This site on a YtkA-like domain-containing protein from Bacillales poses a mixed chemical problem. Aromatic and methionine side chains, which tend to be buried at interfaces, lie among many acidic groups, which need water or polar partners. A binder has to accommodate both, and ours is a 65-residue minibinder that meets the site with two helices. All structures and outcomes here are predictions from a structural model, plausible but untested by experiment.

Target: MDKKKWVIPFLFLVSLLAGCSSSEEEFIFPEAAFTMSSDIVKVDEPLTLEVKVTAAEKEVNDADVSFEYWLEEKADEEHTKIPAENAGKGTYTGEISLSEPGVYSVYFHADALDMHLMDKYQFTVTE

Starting binder: SRELQREIVLAYRRVYREFKRAMDELGRLLEGSSRRARRLYREFKYERARGIYGYFKELYDLAGQ

Folding the sequences together gives this model.
Amino acid sequence: MDKKKWVIPFLFLVSLLAGCSSSEEEFIFPEAAFTMSSDIVKVDEPLTLEVKVTAAEKEVNDADVSFEYWLEEKADEEHTKIPAENAGKGTYTGEISLSEPGVYSVYFHADALDMHLMDKYQFTVTE
Amino acid sequence: SRELQREIVLAYRRVYREFKRAMDELGRLLEGSSRRARRLYREFKYERARGIYGYFKELYDLAGQ
């Protein structure tokens, strides 16, 4: 039976190939960088929100990203949550326009590589 | 080391999963509660979630030195 002799070299070769392909993503902590077009806008002026998601400096294009925002004066009321648009190259965007002046908080939420990334920012809407 | 970085990632996943489960349960119990109670719950949930990520990321970075 010569199958044992052939199987052993084949399994060794397959193991080498498998080892090359599997190591890079299991234990990488992703990062997210948030930006706003401004931290002060006027009533009904658009504000652009952006999150760039990377892992080991490689762009992450399959993250699940959303923005959650509220007027601080009404923080116990329902918050508004919108999904981001996937703009490609690891970039996720949102645009909001608000009619009530005041101080607002916004969280981004990003799920990437089985991790939940979030952070809180503030902006002001003026008359 | 890479092995320690792997363990830190795995530990983060376990910690966040349990934290989220516990906070979701508390959120359900606080439905209909006062504005102050719901505000405190939300602030705690968000600040701790951000802290969990932040501390584990710092440990991960240090483990890679």
């Amino acid at each position: 039976m010569d199958k044992k002799k052939w199987v052993i070299p084949f399994l060794f070769l397959v193991s080498l190939l498998a080892g090359c392909s599997s190591s890079e993503e299991e234990f990488i902590f992703p990062e997210a960088a948030f930006t706003m077009s401004s931290d002060i806008v006027k009533v009904d002026e658009p504000l652009t929100l952006e999150v760039k998601v990377t892992a080991a400096e490689k762009e992450v294009n399959d993250a699940d990203v959303s923005f959650e925002y509220w007027l601080e004066e009404k923080a116990d009321e329902e918050h508004t949550k919108i999904p981001a648009e996937n703009a490609g190259k690891g970039t996720y965007t949102g645009e909001i326009s608000l009619s009530e002046p005041g101080v607002y908080s916004v969280y981004f939420h990003a799920d990437a590589l089985d991790m939940h990334l979030m952070d809180k920012y503030q902006f002001t809407v003026t008359e | 080391s890479r092995e320690l970085q792997r363990e830190i990632v795995l530990a983060y996943r376990r910690v966040y999963r349990e934290f989220k489960r516990a906070m979701d349960e508390l959120g359900r119990l606080l439905e209909g509660s006062s504005r102050r109670a719901r505000r405190l719950y939300r602030e705690f949930k968000y600040e701790r979630a951000r802290g969990i990520y932040g501390y584990f990321k710092e440990l991960y970075d240090l483990a890679g030195q």

Every mutation is made in the binder, on the working design, meaning the best one so far.

## Trial 1: position 60

We begin with Y to E at position 60, in helix 2, where the tyrosine rests against target loop residues I28 and F29. Predicted binding is essentially unchanged. E60 keeps only F29, while binder Y53 picks up target M115, so this ring seems dispensable. We keep the starting design.

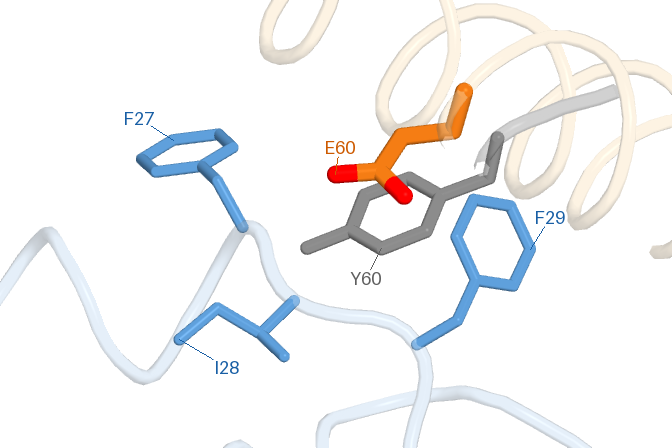
Y to E at position 60 near target F27, I28 and F29, with the old side chain gray, the new one orange and the target's residues blue. Dashes in these pictures mark polar contacts in a single prediction; some don't hold up in repeat predictions, and the text doesn't count them.

## Trial 2: position 35

R to I at position 35 replaces a helix 2 arginine lying against target D76. The variant is predicted to bind about as well, and is set aside. Isoleucine also touches D76, suggesting that this contact needs no charge.

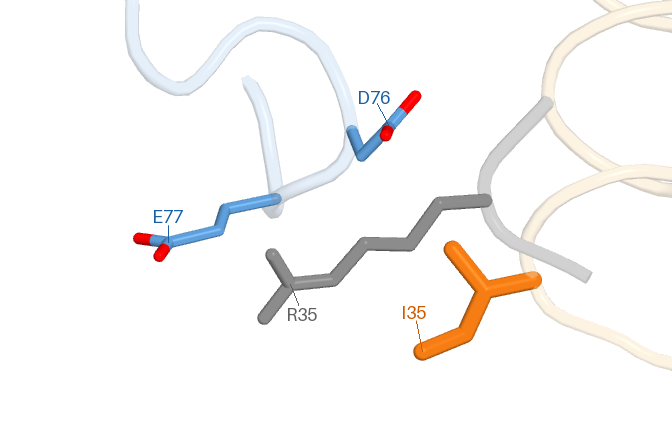
R to I at position 35, with target D76 and E77.

## Trial 3: positions 12 and 35

Now Y to P at position 12 accompanies R to E at position 35. Y12, in helix 1, contacts target F29 and M115 and hydrogen-bonds to the H116 backbone; R35 meets target D76. The pair is predicted to destabilize the complex greatly, and is dropped. No reliable binding arrangement emerges. Proline may distort the helix and glutamate may repel D76, but we cannot separate their effects.

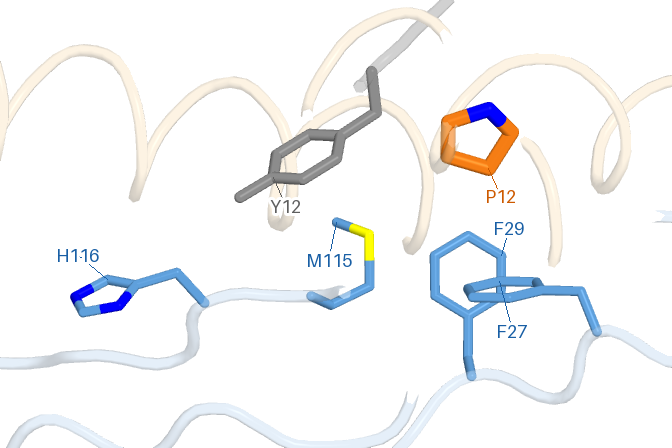
Y to P at position 12, with target F27, F29, M115 and H116.

## Trial 4: position 16

Y to P at position 16 removes a helix 1 ring that leans on target H116. This design is predicted to bind far more weakly, so Y16 stays. The model cannot place the variant with confidence. Proline lacks both the ring and the backbone NH that a helix needs, and either loss could matter.

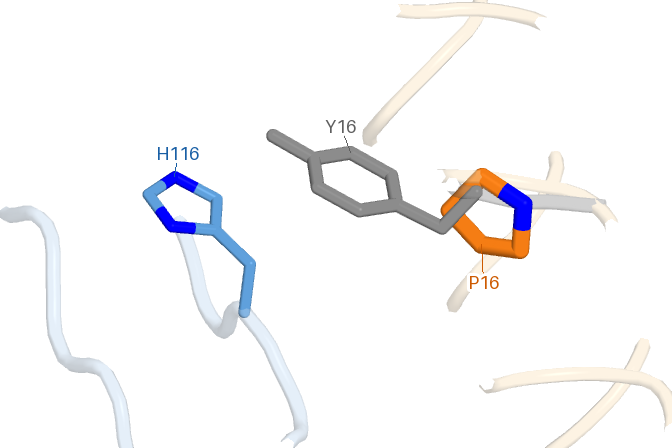
Y to P at position 16 near target H116, with the variant laid onto the earlier pose.

## Trial 5: position 9

V to F at position 9 enlarges a helix 1 residue touching target F27, F29 and M115. Predicted binding holds steady, and we retain valine. F9 adds target I28, but binder R13 loses target L113 and D114, so gain and loss may cancel.

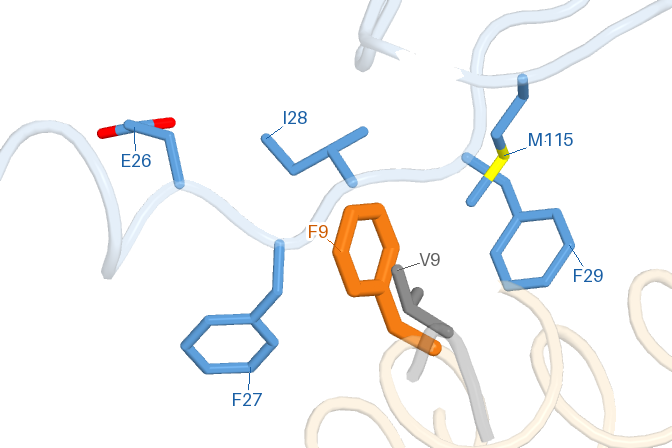
V to F at position 9, with target E26 through F29 and M115.

## Trial 6: positions 5 and 50

Q to V at position 5 comes with R to D at position 50. Q5, in helix 1, has no lasting target contact, while R50, in helix 2, forms a salt bridge with target D119. The variant is predicted to bind much worse and is discarded. Its placement is uncertain. A short acid facing D119 could be unfavorable, though the valine may contribute too.

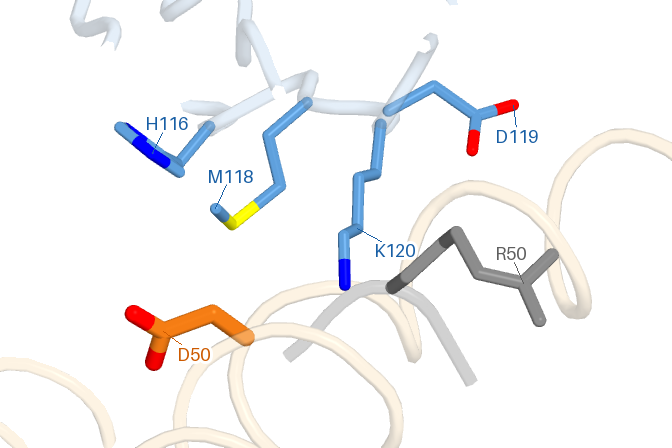
R to D at position 50 near target H116, M118, D119 and K120, with the variant laid onto the earlier pose.

## Trial 7: position 38

R to Q at position 38 alters a helix 2 residue with no persistent target partner. Predicted affinity stays level, and the working design stands. Q38 finds no partner either, and binder R42 stops packing against target H79, apparently at little cost.

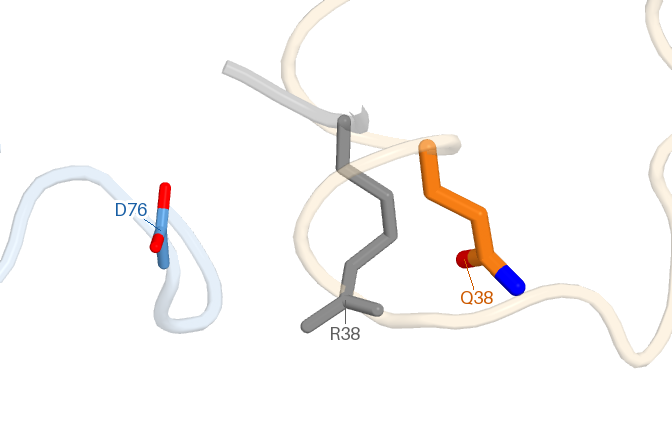
R to Q at position 38, with target D76.

## Trial 8: position 39

R to D at position 39 reverses a helix 2 charge that pairs with target E72; the arginine also touches A75. The complex is predicted to be about as stable, and the mutation is not kept. D39 lies against target D76 instead. The lost salt bridge is evidently expendable, perhaps because water competes for it.

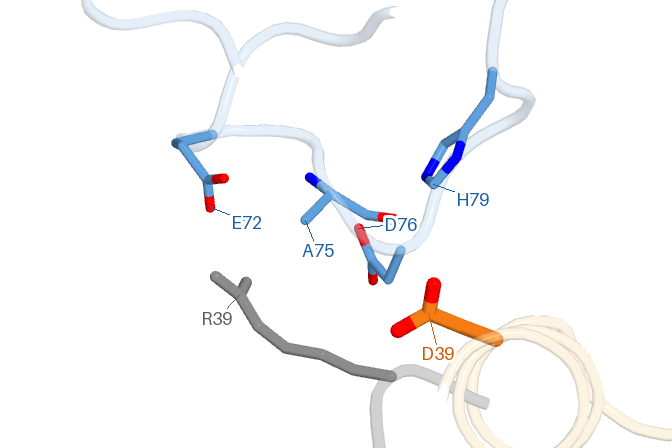
R to D at position 39, with target E72, A75, D76 and H79.

## Trial 9: positions 13 and 42

We make R to N at position 13 and R to N at position 42. From helix 1, R13 hydrogen-bonds to the target L113 backbone and touches D114. From helix 2, R42 bonds to the target A75 backbone and H79. The double mutant is predicted to bind more weakly, so both arginines remain. No dependable pose is found. Asparagine may be too short at either site.

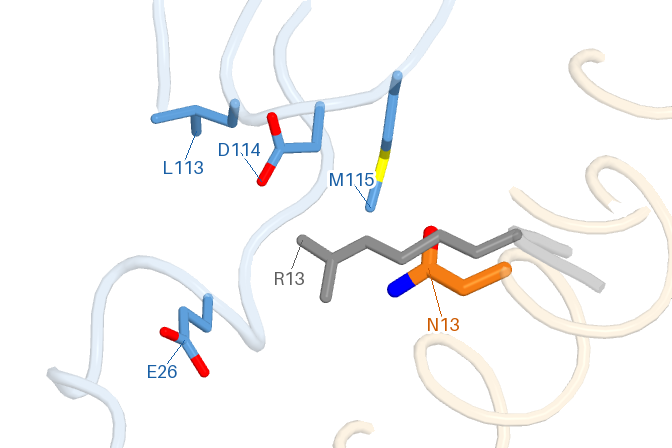
R to N at position 13, with target E26, L113, D114 and M115.

## Trial 10: positions 6 and 50

R to A at position 6 joins R to E at position 50. R6, in helix 1, rests on target F27, and R50 pairs with target D119. Predicted binding is about the same, and neither is adopted. A6 still touches F27. E50 sits near the like charge of D119, but contacts target M118 and hydrogen-bonds to Y107, which may compensate. Charge alone therefore seems insufficient to explain trial 6.

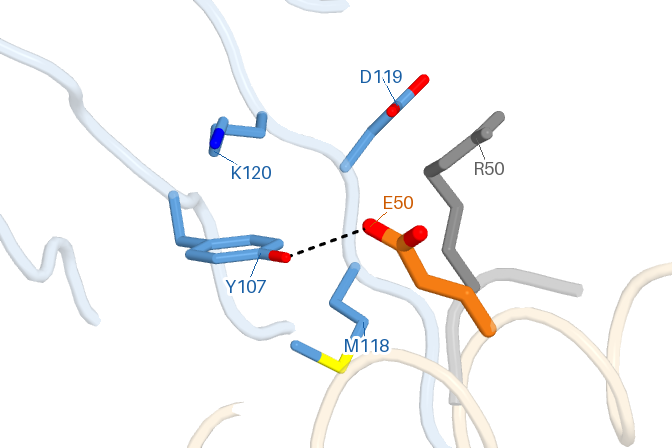
R to E at position 50, with target Y107, M118, D119 and K120.

## Trial 11: positions 50 and 54

R to K at position 50 is combined with G to R at position 54, both in helix 2. R50 pairs with target D119, whereas G54 makes no regular contact. The pair is predicted to bind more tightly and enters the working design. K50 preserves the salt bridge and adds target M118; R54 has no steady partner. The extra packing may help, as may replacing a flexible glycine in a helix, but neither mutation is tested alone.

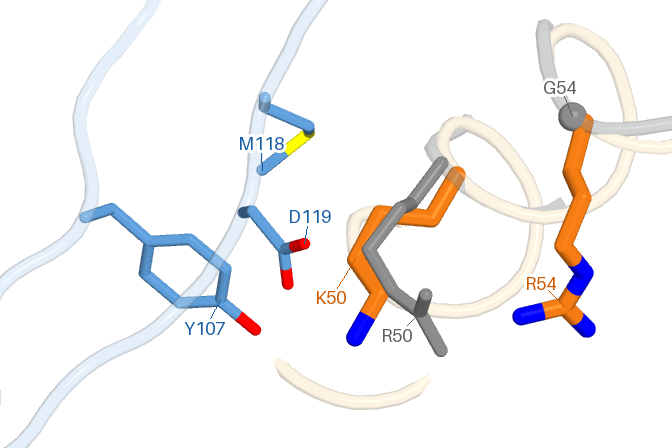
R to K at position 50 and G to R at position 54 near target Y107, M118 and D119, with the old binder laid onto the new pose.

## Trial 12: position 46

Y to L at position 46 changes a helix 2 residue that hydrogen-bonds to target E68 and contacts Y107, H109 and M118 on the strands. It is predicted to stabilize the complex greatly, and we carry it forward. L46 nestles against target E68, Y107 and, newly, W70. Binder R42 gains bonds to the target D76 and E77 backbone, and binder R2 pairs with target E24. Lost are the bonds from binder R42, K50 and Y53 to target H79, D119 and P30, respectively. The smaller, nonpolar side chain probably lets the binder settle into a better fit.

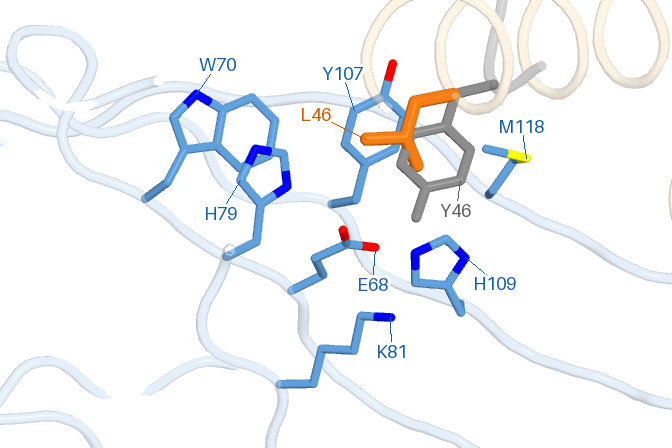
Y to L at position 46, with target residues including E68, W70, Y107 and M118.

## Trial 13: positions 13 and 49

R to I at position 13 is paired with A to Y at position 49. R13 now bonds to the backbone of target E26 and L113 and touches D114; A49, in helix 2, meets target M118. The result is predicted to bind far worse and is rejected. I13 only grazes D114, Y49 still meets M118, and binder L46 loses target W70. Missing hydrogen bonds, crowding by tyrosine, or both could be responsible.

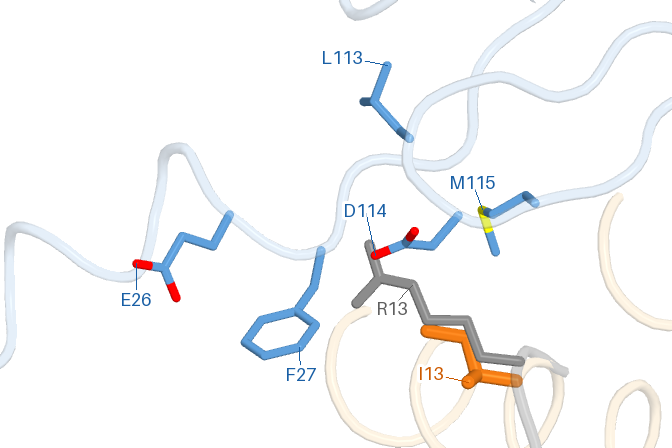
R to I at position 13, with target E26, F27, L113, D114 and M115.

## Trial 14: positions 12 and 53

Next come Y to K at position 12 and Y to F at position 53. Y12 contacts target F29, M115 and the H116 backbone; Y53, in helix 2, covers target F29, L117 and M118. Together they are predicted to destabilize the complex severely, so both tyrosines stay. The binder shifts pose: K12 pairs with target E26 and touches F27, while F53 meets target F27 through F29 and M115. Losing the Y12 ring may unseat the binder, although position 53 could share the blame.

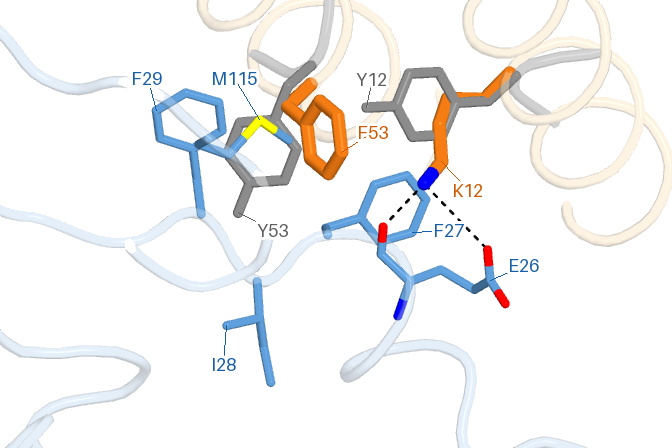
Y to K at position 12 and Y to F at position 53 near target E26 through F29 and M115, with the old binder laid onto the new pose.

## Trial 15: position 13

R to H at position 13 replaces the arginine bonded to the target E26 and L113 backbone. The variant is predicted to bind more weakly and is left behind. H13 touches target D114 and M115 but makes neither bond. As with asparagine and isoleucine, it probably lacks arginine's reach and multiple hydrogen-bond donors.

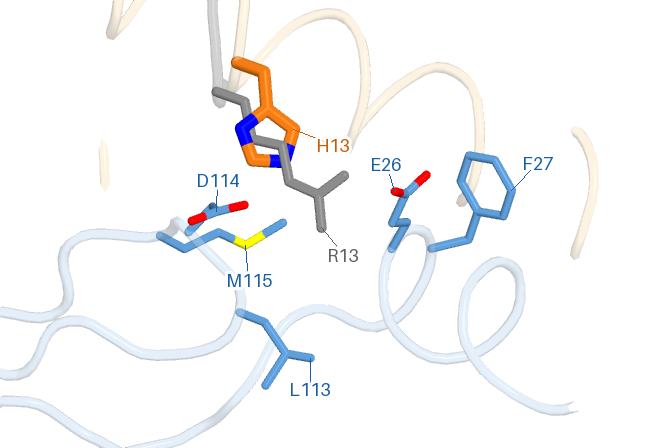
R to H at position 13, with target E26, F27, L113, D114 and M115.

## Trial 16: position 16

Y to N at position 16 replaces a tyrosine that now both packs against and hydrogen-bonds to target H116. It is predicted to bind much worse, and we keep tyrosine. N16 scarcely reaches H116, and binder V9 loses target F29. Taken with the proline result, this suggests that the large ring itself matters.

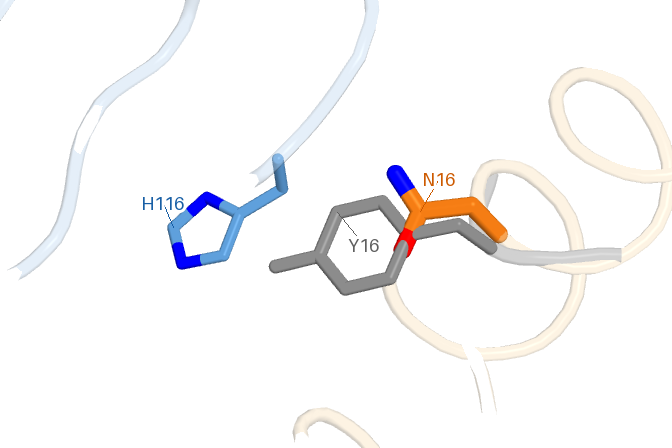
Y to N at position 16, with target H116.

## What the target wants

The best design is that of trial 12, carrying L46, K50 and R54, and it is predicted to bind far more tightly than the start.

Final binder: SRELQREIVLAYRRVYREFKRAMDELGRLLEGSSRRARRLYREFKLERAKGIYRYFKELYDLAGQ

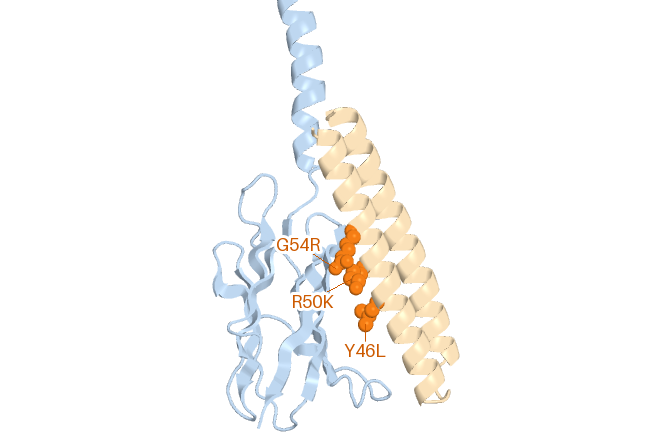
The final complex, with the target pale blue, the binder pale orange and side chains that differ from the start as orange spheres.

The predictions favor a nonpolar center, with binder V9, Y12 and Y53 around target F29, and leucine at binder position 46 against target W70 and Y107. They favor tyrosine at position 16 for target H116 and arginine at 13 for backbone hydrogen bonds, the two choices that single mutations support alongside the leucine.

Basic residues suit the acidic surroundings. In the final model, binder R42 grips the target loop from A75 to H79, and binder R54, introduced together with K50, pairs with target D119. Yet not every contact counts, since binder positions 35, 38, 39 and 60 tolerate the single substitutions tried.

The predictions argue against proline in helix 1 and shorter side chains at binder positions 13 and 16. With less certainty, because these mutations come in pairs, they also disfavor losing the ring at 12, adding bulk at 49 and placing aspartate at 50.